Q: Which surface of the target, a DUF1330 domain-containing protein from Zhongshania, does this minibinder cover?

Target: MPFTSKEIDALISELGLHDSGNLSPTASQIRSLLAEDLGGPLQFVNFLAFHDVAQYKNSDDSTMVSGEEAYNRYGAVAIQHVTEGGGTLFALNTVEQTLIGADDEWQQIIIVQYPNVDVFINMLRSPSYHAALHHRNAGLKATKLIVTRPLLV

Starting binder: MSPRQRFLSTIAEMFEYVKNDDDDDDDDDEEEELAALRSLMRLLIPFLQRFGNNGDDDDEELIEILKEALEDKDADAEEVIELIEEVLEELQRR

Predicted structure:
Amino acid sequence: MPFTSKEIDALISELGLHDSGNLSPTASQIRSLLAEDLGGPLQFVNFLAFHDVAQYKNSDDSTMVSGEEAYNRYGAVAIQHVTEGGGTLFALNTVEQTLIGADDEWQQIIIVQYPNVDVFINMLRSPSYHAALHHRNAGLKATKLIVTRPLLV
Amino acid sequence: MSPRQRFLSTIAEMFEYVKNDDDDDDDDDEEEELAALRSLMRLLIPFLQRFGNNGDDDDEELIEILKEALEDKDADAEEVIELIEEVLEELQRR
Repeated sequence: MPFTSKEIDALISELGLHDSGNLSPTASQIRSLLAEDLGGPLQFVNFLAFHDVAQYKNSDDSTMVSGEEAYNRYGAVAIQHVTEGGGTLFALNTVEQTLIGADDEWQQIIIVQYPNVDVFINMLRSPSYHAALHHRNAGLKATKLIVTRPLLV
Repeated sequence: MSPRQRFLSTIAEMFEYVKNDDDDDDDDDEEEELAALRSLMRLLIPFLQRFGNNGDDDDEELIEILKEALEDKDADAEEVIELIEEVLEELQRR
């Protein structure tokens, strides 16, 4: 179901997107995602690298955890939204090595299948997702999220 | 650490967060907690189906227990927590 330009503008404002850092989508990336109806299913391919120790901005929590554990706190919330929306955790892969190309920093690749982009957007808009987002940001040293459409699964 | 053990560790960390994040004592927290717990059970089933082919009937039994628990609309969060604890303990013994 395509989003109107007004709906996209409102979403960008609601989510606080404009020229965000490298851990969240930019306003331009969200606008491009929503400009056409991509249909479904879609596979969102997450490339993840974690801090050794989670980097919480407000250091109020005296308990130190690894970046991966902090990310998993967020993951517990994200997986709820994924499964309730009819999506699935298609793959959870640990990276063993880069075989071709320059060395990269990726430690884990997670593929989430969504039936459509609305499920992903509804997750981003949920209060529980917003409340958990700081765990994700504390855990991740780097990430890419690549939207794909399966040709064969 | 094996891929099996790494997946179990990930699920255990999610489970501990969900189980122990009852700190603001809202009325509605049990519904969200139960939904999160059921989502974790839904992850365990394909994990067992993909990694449980050692000819071990115990893995098929765990799959059926999880499926029956997901069909039980009346189970509360404590019952689901106890089940997940038992499943994770059994998988970690192997």

A: Its first two helices lie across a target helix running through Glu68 to Glu84, the neighbouring strand residues Leu89 and Leu92, and His135. All structures and binding effects here are computed, not measured.

Q: Binder Tyr17 rests against target Arg73 and His135, hydrogen-bonding to the latter, while Ala36 grazes target Gln80. Rate Tyr17 to Asp with Ala36 to Glu: helps, hurts, or neutral?

A: Hurts, by prediction, so the starting design remains the incumbent, the best so far. No reliable pose emerges. Losing the ring's broad surface may matter, though either added charge could contribute.

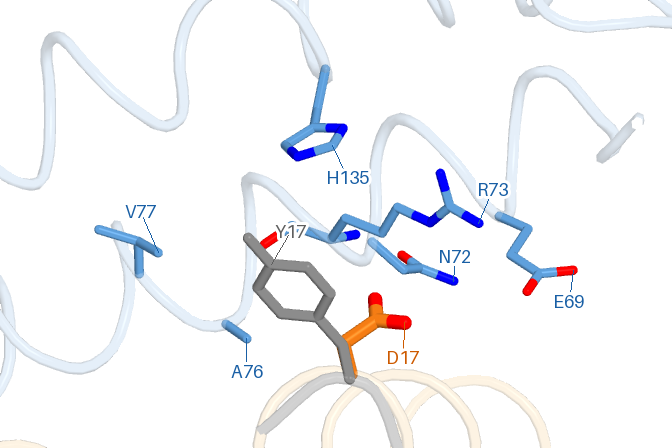
Tyr17 to Asp, overlaid on the earlier pose near target Arg73 and His135, with the old side chain gray, the new orange and target residues blue. In every panel, a dashed line is a polar contact in that particular model; the discussion ignores those that don't recur across predictions.

Q: Binder Thr10 lightly touches target Glu68, Asn72 and Leu92. Is the design improved by Thr10 to Ile?

A: It appears so in the predictions, and Ile10 is kept. Its contacts stay light, now including target Gln108, while binder Arg6 loses a hydrogen bond to target Thr94. A larger, nonpolar side chain probably suits Leu92 better.

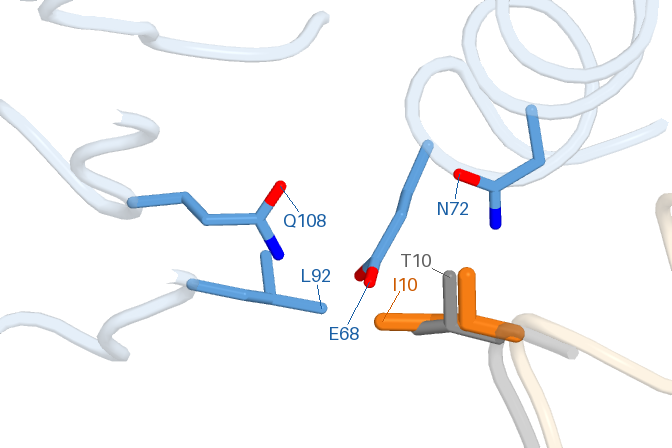
Thr10 to Ile, with target Glu68, Asn72, Leu92 and Gln108.

Q: Binder Asp58, in the third helix, has no lasting target contact. Does Asp58 to Glu improve or worsen binding?

A: Neither; the prediction looks neutral, and Asp58 stays. Glutamate keeps the charge and likewise stays off the interface.

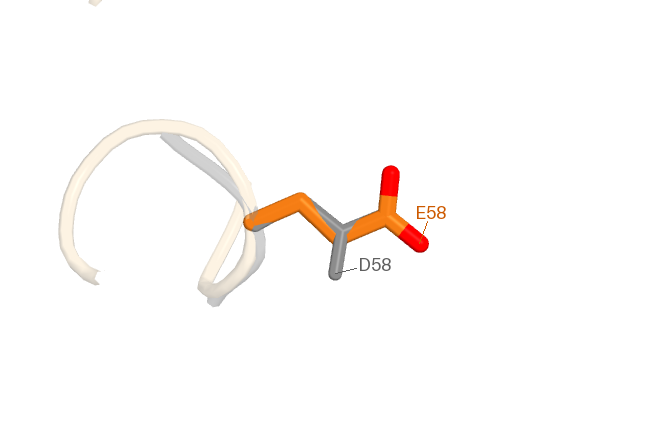
Asp58 to Glu, with no target residue close enough to draw.

Q: Binder Glu13 hydrogen-bonds to target Asn72 and presses against the like-charged Glu69; Tyr17 still lies on target Arg73 and His135. Would Glu13 to Asp with Tyr17 to Phe mature affinity?

A: Yes, predicted affinity rises, and both carry forward. Asp13 retains those contacts and also packs against Asn72. Phe17 keeps the ring's packing, suggesting the hydroxyl is dispensable. Binder Ile10 settles onto target Leu92, though binder Ser39 leaves target Ile79. Neither edit can be credited alone.

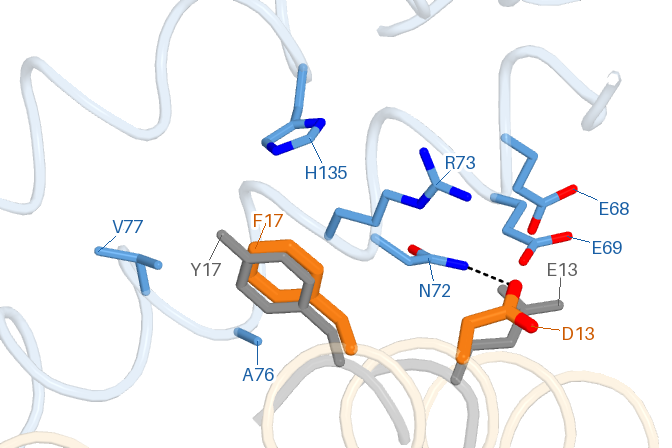
Tyr17 to Phe and Glu13 to Asp, with target Glu69, Asn72, Arg73 and His135.

Q: Binder Phe17 sits on target Arg73 and His135, and Ala35 on target Gln80. Does the variant with Phe17 to Trp and Ala35 to Val lose affinity?

A: Yes, predicted affinity is lost, so both are dropped. Trp17 keeps the same partners and Val35 also reaches target Glu84, but binder Ile10 and Ser39 lose packing against target Asn72 and Gln80, respectively. Extra bulk may unseat the helices.

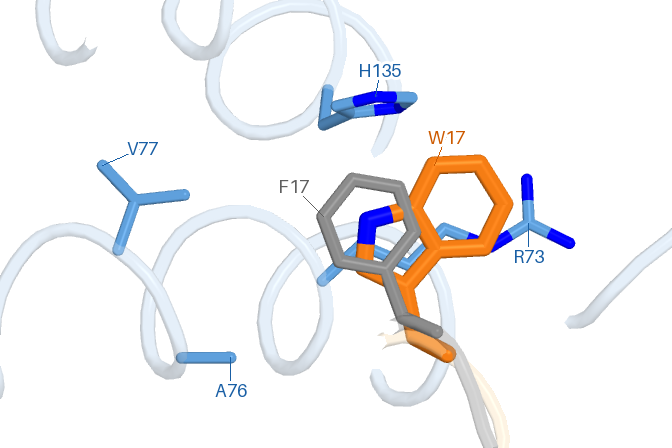
Phe17 to Trp, with target Arg73, Ala76, Val77 and His135.

Q: Binder Phe7 leans on target Leu92, and Asp13 on target Glu69 and Asn72. How do you rate Phe7 to Tyr with Asp13 to Gly?

A: The pair is predicted to hurt, and the incumbent stands. Tyr7 still meets Leu92, but Gly13 makes no lasting contact and binder Ile10 slips off Leu92. Glycine gives up the Asn72 hydrogen bond and may loosen the helix, although tyrosine could share the blame.

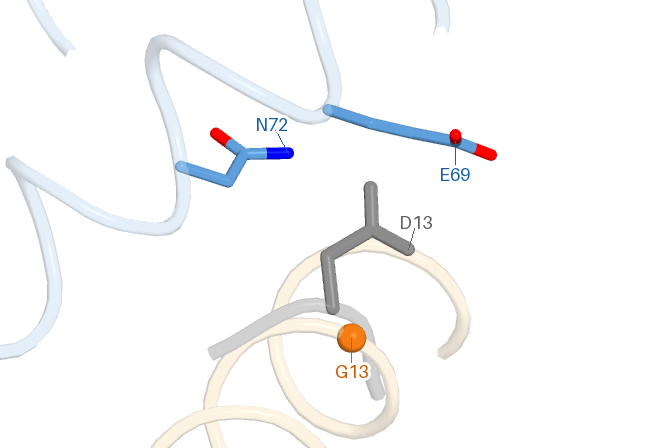
Asp13 to Gly, with target Glu69 and Asn72.

Q: Binder Arg6 now forms a salt bridge with target Glu68. Is the design improved by Arg6 to Tyr?

A: It appears not; predicted binding hardly changes, and Arg6 stays. Tyr6 hydrogen-bonds to target Glu68 and Gln108 and packs against Glu68 and Thr94. These gains may just offset losing the salt bridge and binder Leu43's packing on target Ile79 and Leu89.

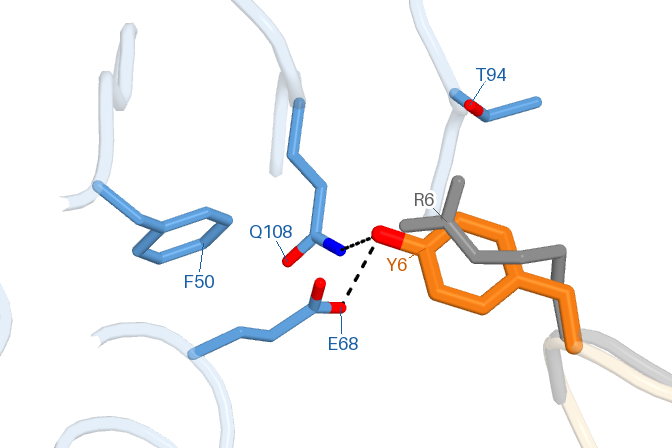
Arg6 to Tyr, with target Glu68, Thr94 and Gln108.

Q: Binder Asp13 hydrogen-bonds to target Asn72 but sits beside the negative Glu69. Can you tell me whether Asp13 to Asn improves or worsens binding?

A: It worsens predicted binding, so Asp13 remains. Asn13 keeps the packing and hydrogen bond without the like-charge pairing, while binder Ile10 loses packing on Asn72. The contacts leave this largely unexplained, but removing an apparent repulsion need not help.

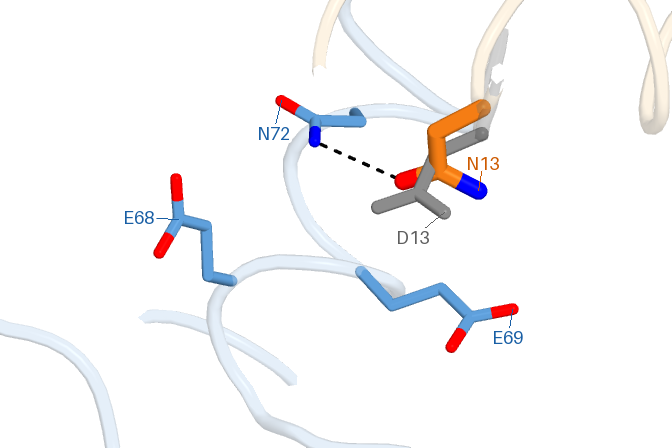
Asp13 to Asn, with target Glu68, Glu69 and Asn72.

Q: Binder Ala36 just brushes target Gln80, and Phe51 has no regular target partner. Would Ala36 to Gln with Phe51 to His count as affinity maturation?

A: Yes, computed affinity improves, and both join the incumbent. Gln36 packs against Gln80 and hydrogen-bonds to it, while binder Ser39 loses its packing there. The amide pairing is a plausible cause, but His51, though still off the interface, could act through the binder's fold.

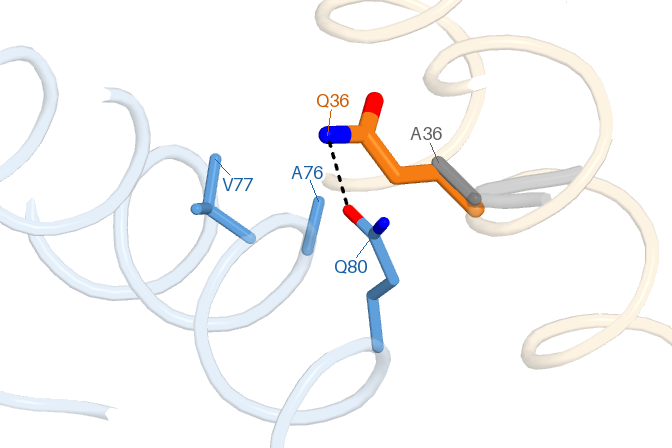
Ala36 to Gln, with target Ala76, Val77 and Gln80.

Q: Binder Arg6 pairs with target Glu68, and Ala35 touches target Gln80. Does Arg6 to Lys with Ala35 to Arg cost affinity?

A: No, predicted affinity is preserved, and the incumbent stays. Lys6 maintains the salt bridge, Arg35 adds one to target Glu84, and binder Glu32 hydrogen-bonds to Gln80. Such polar contacts may gain little because water competes for them.

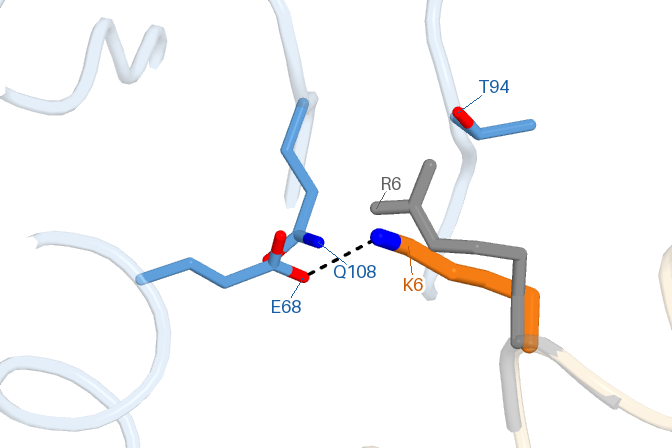
Arg6 to Lys, with target Glu68, Thr94 and Gln108.

Q: Binder Phe7 and Ile10 contact target Leu92, Glu32 skims target Gln80 and Ser128, and Leu43 lies on target Ile79 and Leu89. Rate Phe7 to Leu, Ile10 to Val, Glu32 to Ser and Leu43 to Glu together.

A: They hurt predicted binding and are discarded. Val10 holds Leu92, Leu7 only grazes it, Ser32 loses contact, and Glu43 retains only Ile79. Binder Phe47 picks up Leu89, but binder Ser39 loses its hydrogen bond to target Thr83. A charge against nonpolar residues is a likely cost, though not isolated here.

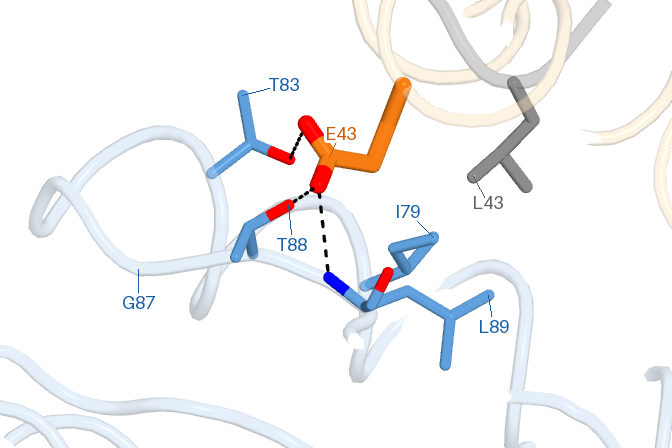
Leu43 to Glu, with target Ile79, Thr83 and Leu89.

Q: Binder Arg6, Asp13 and Gln36 engage target Glu68, Asn72 and Gln80, respectively, and Leu43 covers target Ile79 and Leu89. Is the design improved by Arg6 to Tyr, Asp13 to His, Gln36 to His and Leu43 to Tyr?

A: It appears not; predicted binding worsens sharply, and none is kept. There is no dependable pose to inspect. Tyr6 alone was tolerated earlier, so the other rings, or the combination, may disrupt the fit.

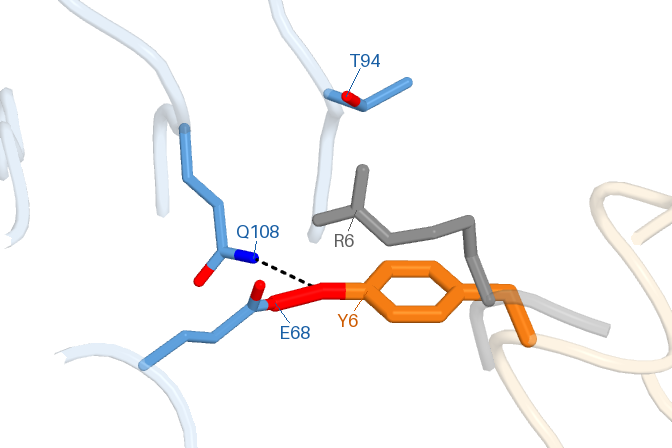
Arg6 to Tyr, with target Glu68, Thr94 and Gln108.

Q: Binder Ala35 rests on target Gln80. Does Ala35 to Gly strengthen or weaken binding?

A: Neither, by prediction, and Ala35 stays. Gly35 only brushes target Gln80 and Glu84, so the methyl group seems to contribute little.

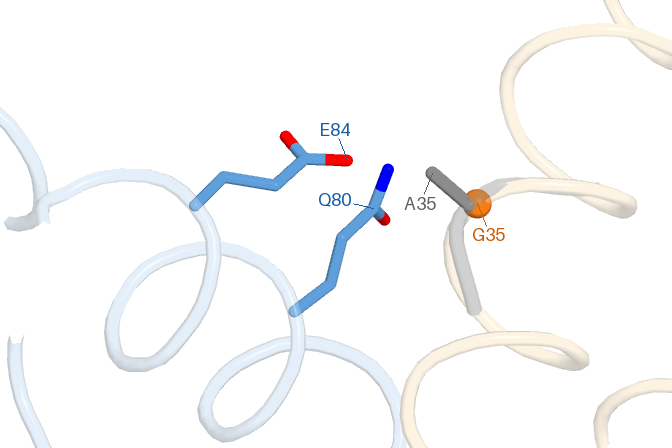
Ala35 to Gly, with target Gln80 and Glu84.

Q: Binder Pro46, in the second helix, makes no consistent target contact. Would Pro46 to Gln be an affinity-maturing edit?

A: Yes, it matures predicted affinity and is retained. Gln46 hydrogen-bonds to the backbone of target Leu89. That bond probably helps, as may replacing proline, which interrupts a helix's own hydrogen bonding.

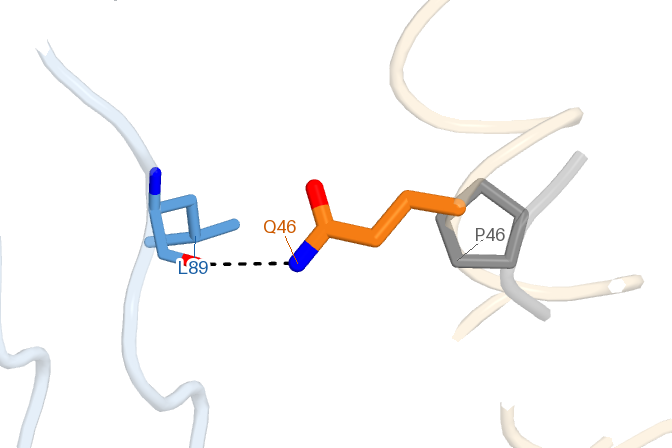
Pro46 to Gln, with target Leu89.

Q: Binder Phe7 packs against target Leu92, Arg42 and Arg50 graze target Thr83 and Phe90, respectively, and Glu33 has no stable target contact. Does the variant with Phe7 to Met, Glu33 to Val, Arg42 to His and Arg50 to Tyr lose affinity?

A: No, it gains predicted affinity and becomes the incumbent. Met7 keeps Leu92 and His42 packs against Thr83, while Val33 and Tyr50 make no lasting contact. Binder Ser39 regains target Gln80 but loses its Thr83 hydrogen bond, and binder Leu43 leaves target Ile79 and Leu89. Flexible methionine or the histidine's packing may help, but the credit cannot be divided.

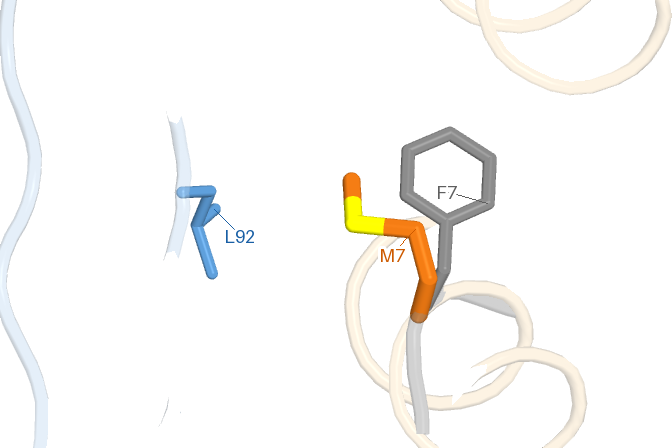
Phe7 to Met, with target Leu92.

Q: Binder Ala35 meets target Gln80, Ser39 meets target Ile79 and Gln80, and Arg4 and Leu34 lack steady target partners. Rate Arg4 to Ala, Leu34 to Glu, Ala35 to Gly and Ser39 to Gly.

A: Neutral in the predictions, so none is adopted. Ala4 and Glu34 stay off the interface, both glycines touch only lightly, and binder Gln36 loses its hydrogen bond to Gln80. That bond may be less important than it looks.

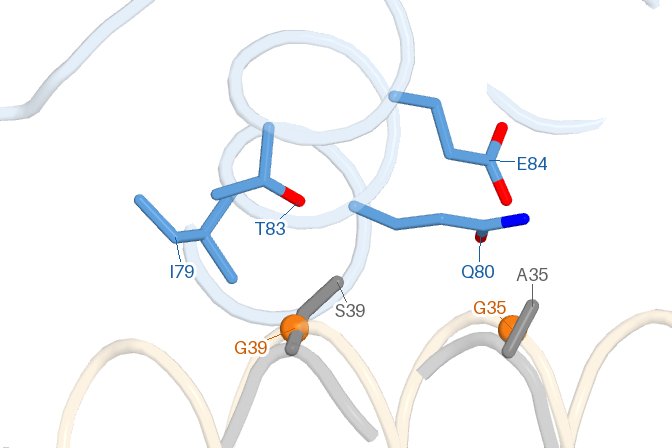
Ser39 to Gly and Ala35 to Gly, with target Ile79, Gln80, Thr83 and Glu84.

Q: Binder Asp27 has no regular target contact, and Ser39 still lies against target Ile79 and Gln80. Is the design improved by Asp27 to Pro with Ser39 to Gly?

A: It appears not; predicted binding is about the same, and the incumbent holds. Pro27 stays off the interface, Gly39 skims target Ile79, Gln80 and Thr83, and binder Gln36's hydrogen bond disappears again. Serine seems replaceable here.

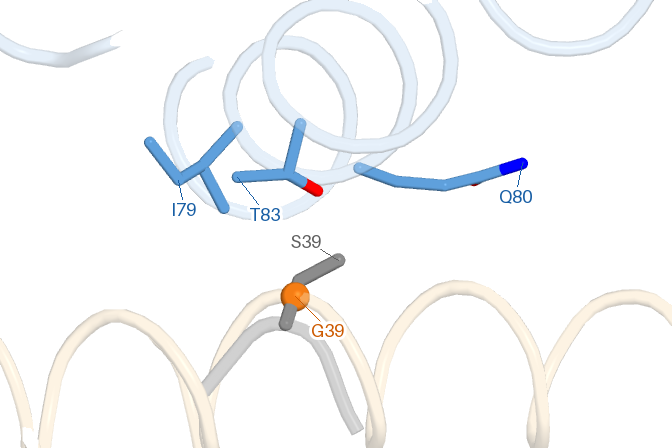
Ser39 to Gly, with target Ile79, Gln80 and Thr83.

Q: Which design is best overall?

A: The current incumbent, which has a confidently modelled interface and is predicted to bind far better than the start.

Final binder: MSPRQRMLSIIADMFEFVKNDDDDDDDDDEEEVLAQLRSLMHLLIQFLQYHGNNGDDDDEELIEILKEALEDKDADAEEVIELIEEVLEELQRR

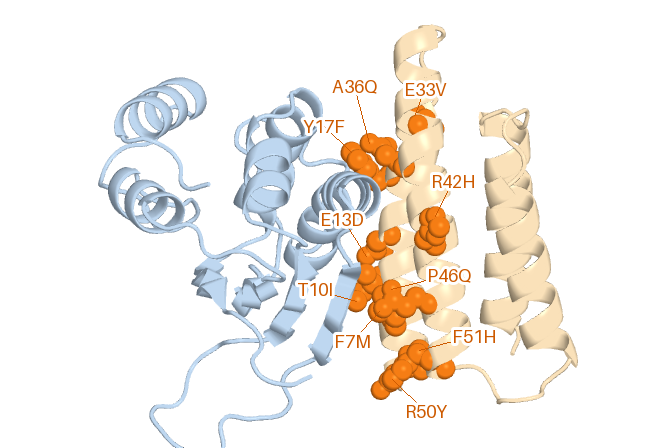
The final complex, with the target pale blue, the binder pale orange and side chains that differ from the start as orange spheres.

Q: What does this target want from a binder?

A: On the first helix, the predictions favor nonpolar Met7 and Ile10 against target Leu92, and Phe17 against target Arg73 and His135. They prefer Asp to Asn at binder position 13, beside target Asn72. Binder Met14, never varied, covers target Asn72, Gly75 and Ala76, while position 6 accepts Arg, Lys or Tyr near target Glu68.

On the second helix, they favor Gln46 bonding to target Leu89's backbone and, less certainly, Gln36 at target Gln80 and His42 at target Thr83. Binder positions 35 and 39 tolerate glycine. Ile10 and Gln46 have the clearest support, since each helps as a single edit.

The predictions argue against proline at binder position 46 and, from combined edits only, against Asp or Trp at 17, Gly at 13, Glu at 43, and several new rings at once.